# Reshaping a nanobody against a streptococcal YCII-related protein

The target was a YCII-related domain-containing protein from Streptococcus.

Target sequence: MNDNAKKMAEKPIETNAFLISTQLKNVEISPEILEKEYEVSNRWHEEGLIENLFARVENDALGGGILVMRVKTLEEAEARMSELPLAPYFEKIDYEAIDKIY

Starting nanobody, numbered sequentially along the chain: QVQLQESGGGLVQAGGSLRLSCKASGIDLDDSLMTWYRQAPGKERELVALIFRSGLRATVDSVKGRFTISRDNVQNTVYLEMNNLKPEDTAVYYCNARSPKPGGKYWGQGTQVTVSS

Computed backbone of the complex, before any changes:
Amino acid sequence: MNDNAKKMAEKPIETNAFLISTQLKNVEISPEILEKEYEVSNRWHEEGLIENLFARVENDALGGGILVMRVKTLEEAEARMSELPLAPYFEKIDYEAIDKIY
Amino acid sequence: QVQLQESGGGLVQAGGSLRLSCKASGIDLDDSLMTWYRQAPGKERELVALIFRSGLRATVDSVKGRFTISRDNVQNTVYLEMNNLKPEDTAVYYCNARSPKPGGKYWGQGTQVTVSS
């Protein structure tokens, strides 16, 4: 195996996004926090940081969300998620590195 | 051209009810966060209630159980049902839309609600 083939085999496949799934604590969230959350997520969408944001609504309450974030590392994704007004209310956040085909 | 037009305000006795309407044009109501604010004389404008496209909605504690926000996408209109009104609810009520298309934050001109004791 030549050096170029070994170097290419060791090069990590660069991801271009993270699929992020959240579960909220079972608590009531104030409208002020929801408004601020929308302001931040809308700005992220306008900047191209996220492609979509989906909300799970369970029994007329917000249960969590699903979004695709265009960052290259888990550390970047975690840092951004910590900026959200909802951050104190996440019970669980799951991150999955994904590649965008289209 | 985005326009929001409030209506339904007026003078009402304490304990009474009103329904405010906010008719939108130039935006897709289905994609917008719709919010009611109010501003009493000499005070800052304050959040009252909001509703997302999904129907997820919330009201501030001071009006919880008394006010209900709703929307009618066919009429492109958002409502604020106000029950058991109190003198402290006296304010100009403003409709606000945060829309991704066209992107921006849009305000109505306001409608006066006056609650007499």

All structures and changes in binding described here were computed by a model, not measured.

## 1. L33M + L50Y

The nanobody's Leu33, in CDR1, rested against the target's Tyr38, while Leu50, in CDR2, lay against Pro31, Leu34 and Glu35 of the same helix. The mutant was predicted to bind much more weakly than the starting design, which remained the incumbent. No reliable pose emerged. Tyrosine may have been too bulky at position 50, though the methionine could also have contributed.

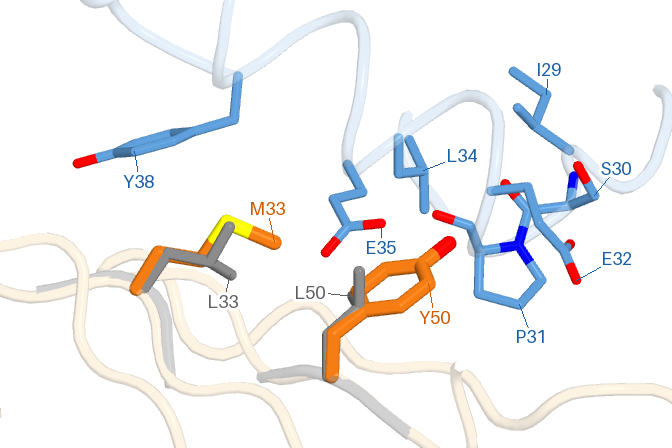
L33M + L50Y overlaid on the earlier pose near target Pro31, Leu34, Glu35 and Tyr38, with old side chains gray, new ones orange and target residues blue. Dashes in these pictures mark polar contacts in a single prediction; the text goes by what most predictions agree on, which may be fewer bonds.

## 2. L50I + A58T + R98K

Binder Leu50 and Ala58 both touched target Pro31. In CDR3, Arg98 formed salt bridges with target Glu35 and Glu39 and a backbone hydrogen bond with Tyr38. Weaker binding was predicted, and the model could not place the mutant with confidence. Lysine keeps the charge but lacks arginine's broad hydrogen-bonding group, one possible cost among these modest changes.

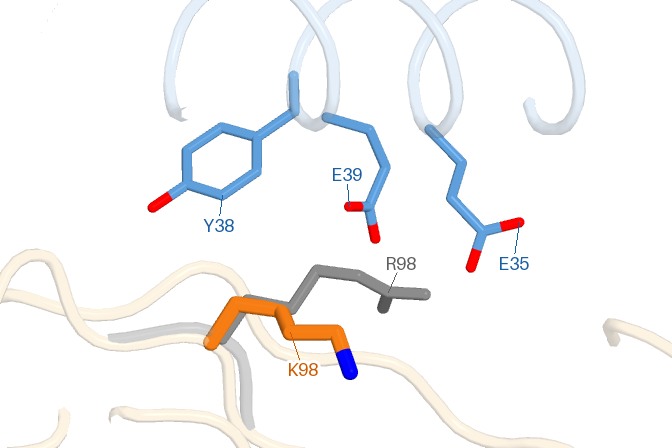
R98K overlaid on the earlier pose beside target Glu35, Tyr38 and Glu39.

## 3. G55Y

Gly55, in the binder's CDR2, had no lasting contact with the target. With tyrosine there, the nanobody was predicted to bind much more tightly, and this mutant became the incumbent. The ring lay against target Ala55, Val57, Ala61 and Leu62, and the backbone hydrogen-bonded to that of Leu62. Covering this previously underused hydrophobic patch on the target's strands probably explained the gain.

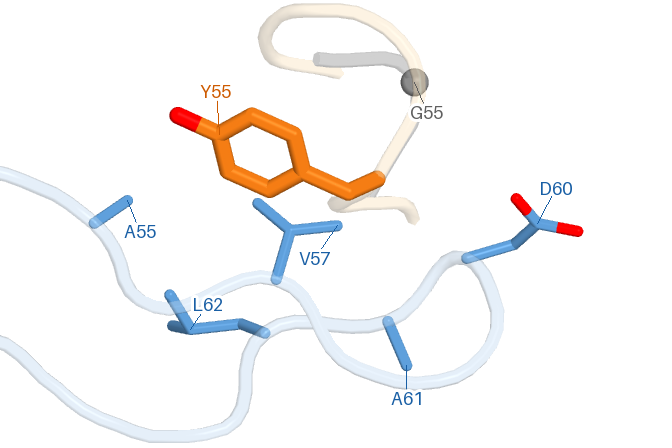
G55Y with target Ala55, Val57, Ala61 and Leu62.

## 4. L50Y + R98N

These substitutions replaced the binder's Leu50, on the target's Pro31, Leu34 and Glu35, and Arg98, paired with Glu35 and Glu39. Predicted binding was far weaker than the incumbent's. Tyr50 hydrogen-bonded to the backbone of target Ile29 but left Glu35, and Asn98 touched only Tyr38. A short, neutral side chain cannot replace arginine's salt bridges, although the tyrosine may have been just as costly.

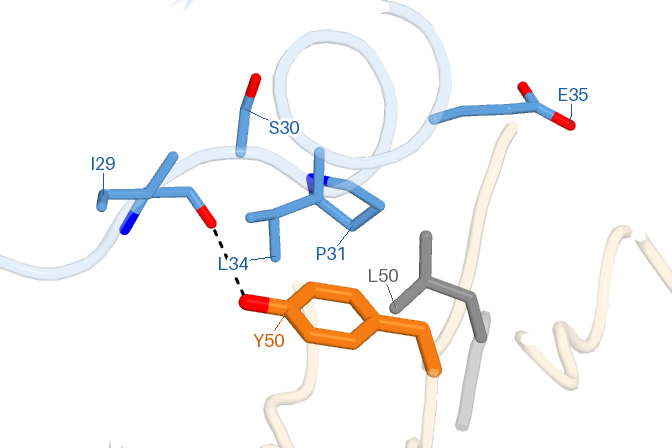
L50Y with target Ile29, Pro31, Leu34 and Glu35.

## 5. K105R

In the incumbent, CDR3 residue Lys105 only grazed target Glu39. The mutant was predicted to bind about as tightly, so lysine stayed. Arg105 formed a salt bridge with target Glu35, but binder Arg98 already paired with that glutamate, perhaps leaving little to gain.

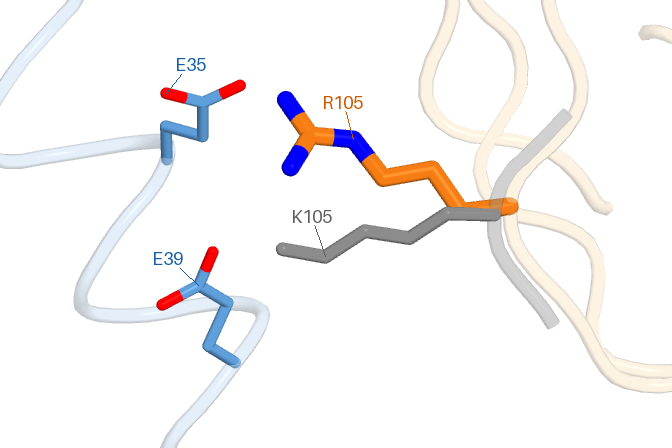
K105R with target Glu35 and Glu39.

## 6. S32E + Y55M + R98S

Binder Ser32, in CDR1, brushed target Tyr38, Tyr55 covered the hydrophobic patch, and Arg98 bridged Glu35 and Glu39. The model predicted weaker binding for this combination. Glu32 found no steady partner, Met55 covered the patch without the backbone bond to Leu62, and Ser98 kept only the backbone bond to Tyr38. Losing salt bridges while adding negative charge near an acidic helix was a plausible cause.

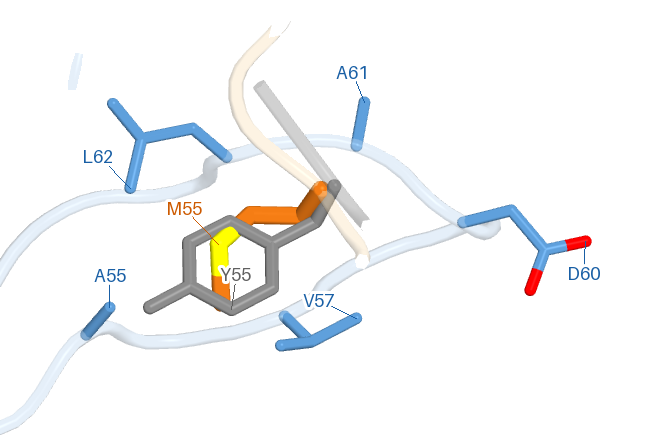
Y55M with target Ala55, Val57, Ala61 and Leu62.

## 7. Y55F + L56P + A58G

All three sites lay in CDR2, where Tyr55 met the target's strand patch, Leu56 touched Leu34 and Leu62, and Ala58 touched Pro31. This mutant was predicted to bind more weakly. Phe55 moved toward target Leu34 and Tyr38, retaining only Leu62 of the patch. Pro56 kept leucine's partners, and Gly58 hardly reached Pro31. Proline's constrained backbone may have redirected the loop, but its effect was not isolated.

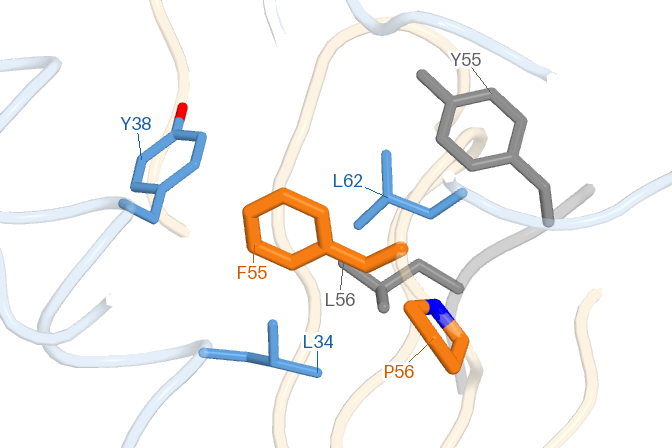
Y55F + L56P with target Leu34, Tyr38 and Leu62.

## 8. L56E

The binder's Leu56 sat against the target's Leu34 and Leu62. Changing it to glutamate was predicted to weaken binding greatly, and left no dependable pose. A carboxylate between leucines would give up water without finding a compensating charge, which likely made it a poor fit.

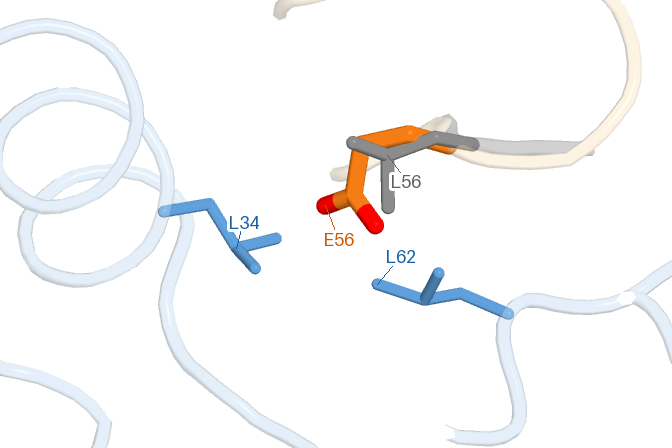
L56E overlaid on the earlier pose beside target Leu34 and Leu62.

## 9. L33I

Leu33 of the incumbent contacted target Glu35 and Tyr38. The isoleucine mutant was predicted to bind more weakly. Ile33 retained only Tyr38, while binder Leu50 lost target Pro31 and binder Phe52 lost Tyr38. Isoleucine branches closer to the backbone, and that difference in shape apparently disturbed its neighbors' packing.

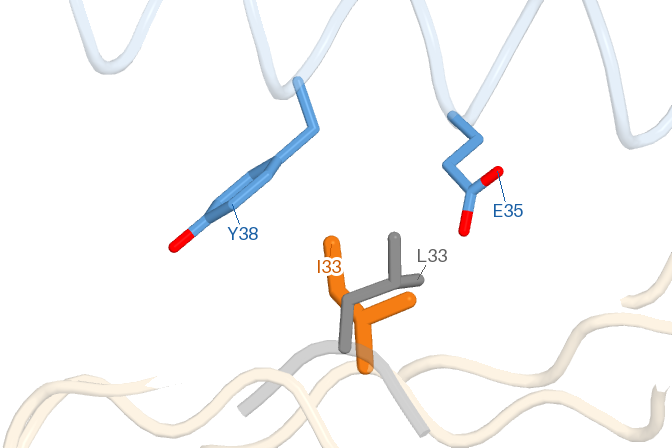
L33I with target Glu35 and Tyr38.

## 10. T35Q + F52L

Thr35, in the binder's CDR1, was just within reach of target Glu35, and Phe52, in CDR2, leaned on Tyr38. Much weaker binding was predicted. Gln35 now pressed against Glu35 and Leu52 still met Tyr38, although binder Leu33 lost Glu35. Crowding by glutamine or loss of the aromatic ring might have mattered, but the contacts did not explain so large a drop.

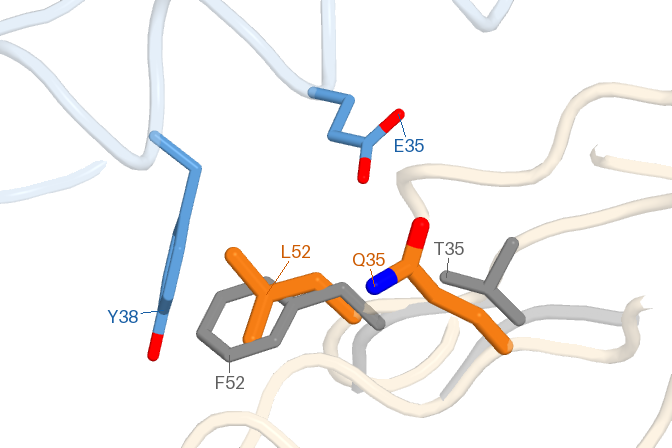
T35Q + F52L with target Glu35 and Tyr38.

## 11. A58G + S99P

Binder Ala58 touched target Pro31, whereas Ser99, in CDR3, had no consistent partner. The pair was predicted to bind more tightly, and both substitutions entered the incumbent. Gly58 only skimmed Pro31, and Pro99 lightly touched target Tyr38 and Asn42. Such faint contacts hardly accounted for the gain. Proline may have stiffened CDR3 in a useful shape, though neither change was tested alone.

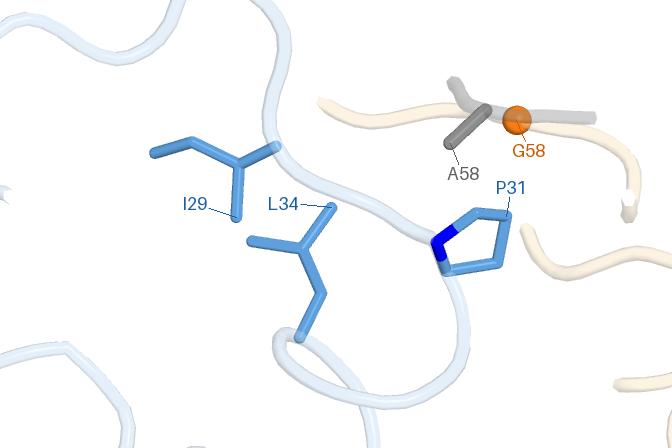
A58G with target Ile29, Pro31 and Leu34.

## 12. L50Y

This time binder Leu50, still against target Pro31, Leu34 and Glu35, was replaced on its own. The prediction was for far weaker binding. Tyr50 kept Pro31 and Leu34 but lost Glu35, and binder Tyr55 lost its backbone bond to target Leu62. Tyrosine alone was therefore enough for a large penalty, probably because its ring fitted poorly against the helix.

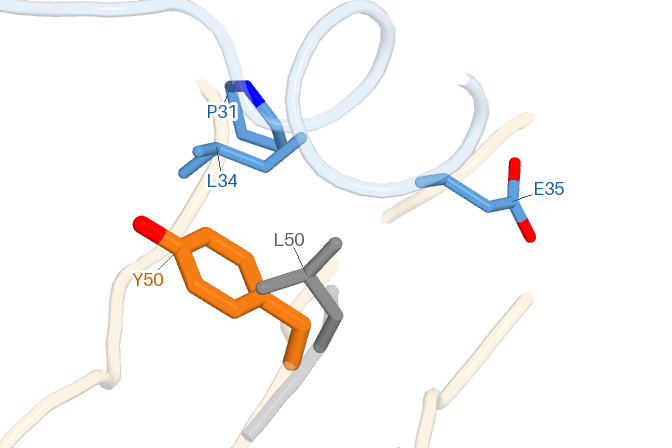
L50Y with target Pro31, Leu34 and Glu35.

## 13. P100V + P102T + G103T

In CDR3, Pro100 grazed target Tyr38 and Asn42, Pro102 rested on Glu46, and Gly103 made no steady contact. Predicted to bind more tightly, this mutant became the incumbent.

Val100 lay against Tyr38 and formed a backbone hydrogen bond with it. Both threonines hydrogen-bonded to Glu46, Thr103 also touched Arg43, and binder Lys101 and Thr102 made backbone bonds with Asn42. Replacing prolines frees backbone NH groups, and threonines add hydroxyls, so together the changes probably suited this polar stretch of helix.

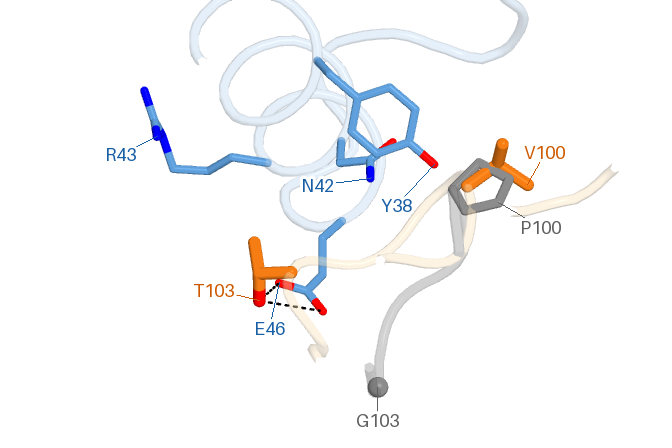
P100V + G103T with target Tyr38, Asn42, Arg43 and Glu46.

## 14. D31E + K101R + T103W

Binder Asp31, in CDR1, brushed target Tyr38. Lys101 made backbone bonds with Asn42 and His45 and lay against the latter, while Thr103 engaged Arg43 and Glu46. The mutant was predicted to bind more weakly. Glu31 and Arg101 reproduced the old contacts, and Trp103 held Glu46 but lost Arg43. A large ring may have suited this charged surface less well, though the contacts changed little.

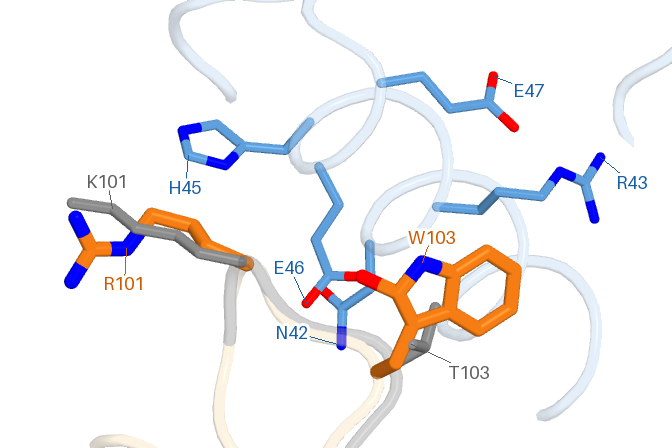
K101R + T103W with target Asn42, Arg43, His45 and Glu46.

## 15. L50W

The incumbent's Leu50 now contacted target Pro31 and Glu35. With tryptophan in its place, predicted binding was much weaker. The nanobody shifted, bringing Trp50 against target Glu28 and Pro31. Binder Leu33 left Tyr38, and framework Tyr37 lost its hydrogen bond to target Glu35. The indole seemed too large to fit without displacing the surrounding interface.

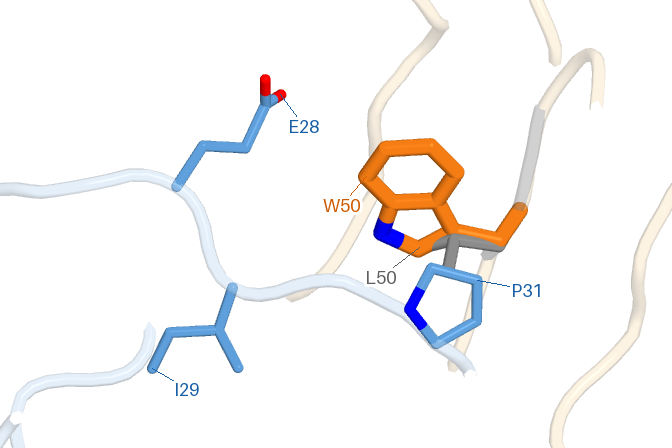
L50W with target Glu28, Ile29 and Pro31.

## 16. L50N + Y55R + T103Y

Binder Leu50 met target Pro31 and Glu35, Tyr55 covered the strand patch, and Thr103 met Arg43 and Glu46. This combination was predicted to bind far more weakly. Asn50 hydrogen-bonded to Pro31's backbone but lost Glu35. Arg55 turned toward target Lys25 and Asn26, keeping only Leu62 of the patch. Tyr103 held Glu46, but binder Thr102 lost its bond there. The new polar contacts probably could not repay the lost hydrophobic packing.

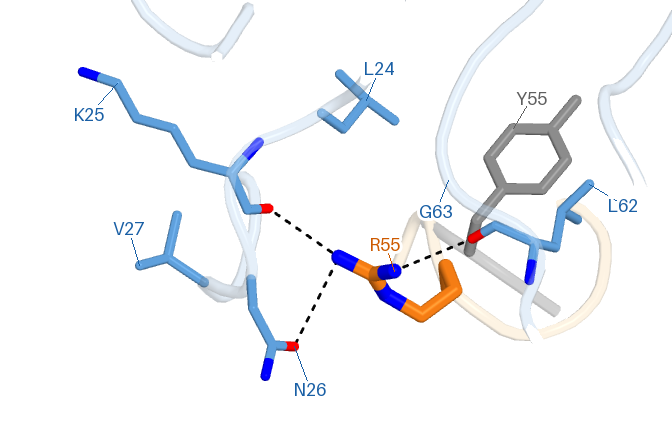
Y55R with target Lys25, Asn26 and Leu62.

## 17. S54R + Y55F + G58N

In CDR2, Ser54 lightly touched target Asp60, Tyr55 covered the patch, and Gly58 skimmed Pro31. Predicted binding was essentially unchanged, and the incumbent stayed. Arg54 formed a salt bridge with Asp60 and touched Val57, Phe55 covered the whole patch, and Asn58 met Pro31. Tyrosine's hydroxyl appeared dispensable, although gains and losses among the substitutions could have cancelled.

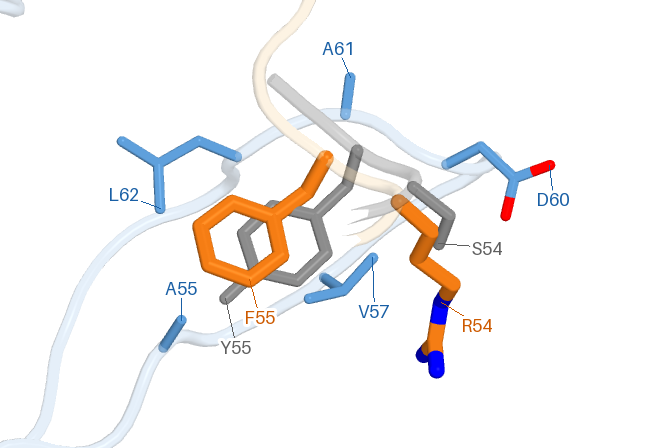
S54R + Y55F with target Ala55, Val57, Asp60, Ala61 and Leu62.

## 18. L56E + R98S + T102I

Binder Leu56 contacted target Leu34 and Leu62, Arg98 paired with Glu35 and Glu39, and Thr102 bonded to Asn42 and Glu46. The mutant was predicted to bind much more weakly, with no trustworthy pose. L56E had been heavily penalized alone, and removing arginine's charge and threonine's hydroxyl may have added to the cost.

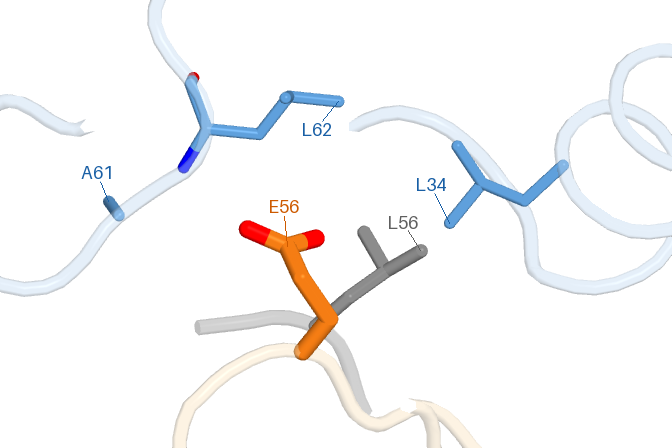
L56E overlaid on the earlier pose beside target Leu34, Ala61 and Leu62.

## The final design and what the target favors

The best design came from mutant 13 and carried G55Y + A58G + S99P + P100V + P102T + G103T. It had a confidently modelled interface and was predicted to bind much more tightly than the starting nanobody.

Final sequence: QVQLQESGGGLVQAGGSLRLSCKASGIDLDDSLMTWYRQAPGKERELVALIFRSYLRGTVDSVKGRFTISRDNVQNTVYLEMNNLKPEDTAVYYCNARPVKTTGKYWGQGTQVTVSS

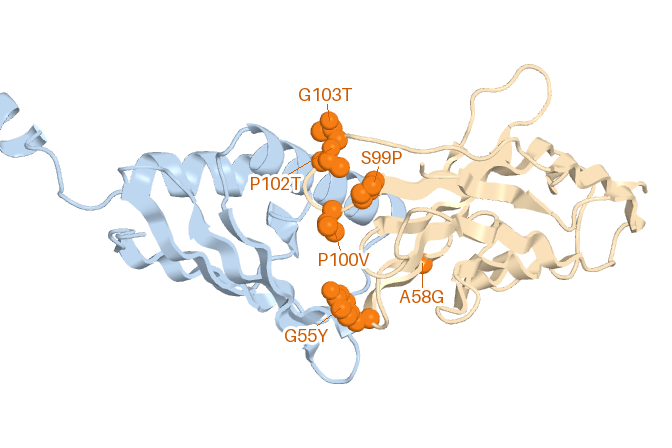
The final complex, with the target pale blue, the binder pale orange and side chains differing from the start shown as orange spheres.

The predictions favored hydrophobic CDR2 side chains: tyrosine, or possibly phenylalanine, at position 55 over the target's Ala55, Val57, Ala61 and Leu62, and leucine at 56 against Leu34 and Leu62. Along the target's helix, they favored leucines at binder positions 33 and 50, with Phe52 beside target Tyr38. Framework Tyr37, Leu47 and Lys64 supplied further contacts but were never varied.

In CDR3, the preferred designs kept Arg98 against target Glu35 and Glu39, though it was never replaced alone. They followed it with Pro99 and a stretch offering backbone hydrogen bonds to target Tyr38, Asn42 and His45, ending in small hydroxyl side chains at 102 and 103 for Glu46.

The clearest things to avoid, by these predictions, were large rings at binder position 50, glutamate at 56 and isoleucine at 33. Extra salt bridges brought no evident benefit, whereas covering the bare hydrophobic patch gave the largest predicted gain.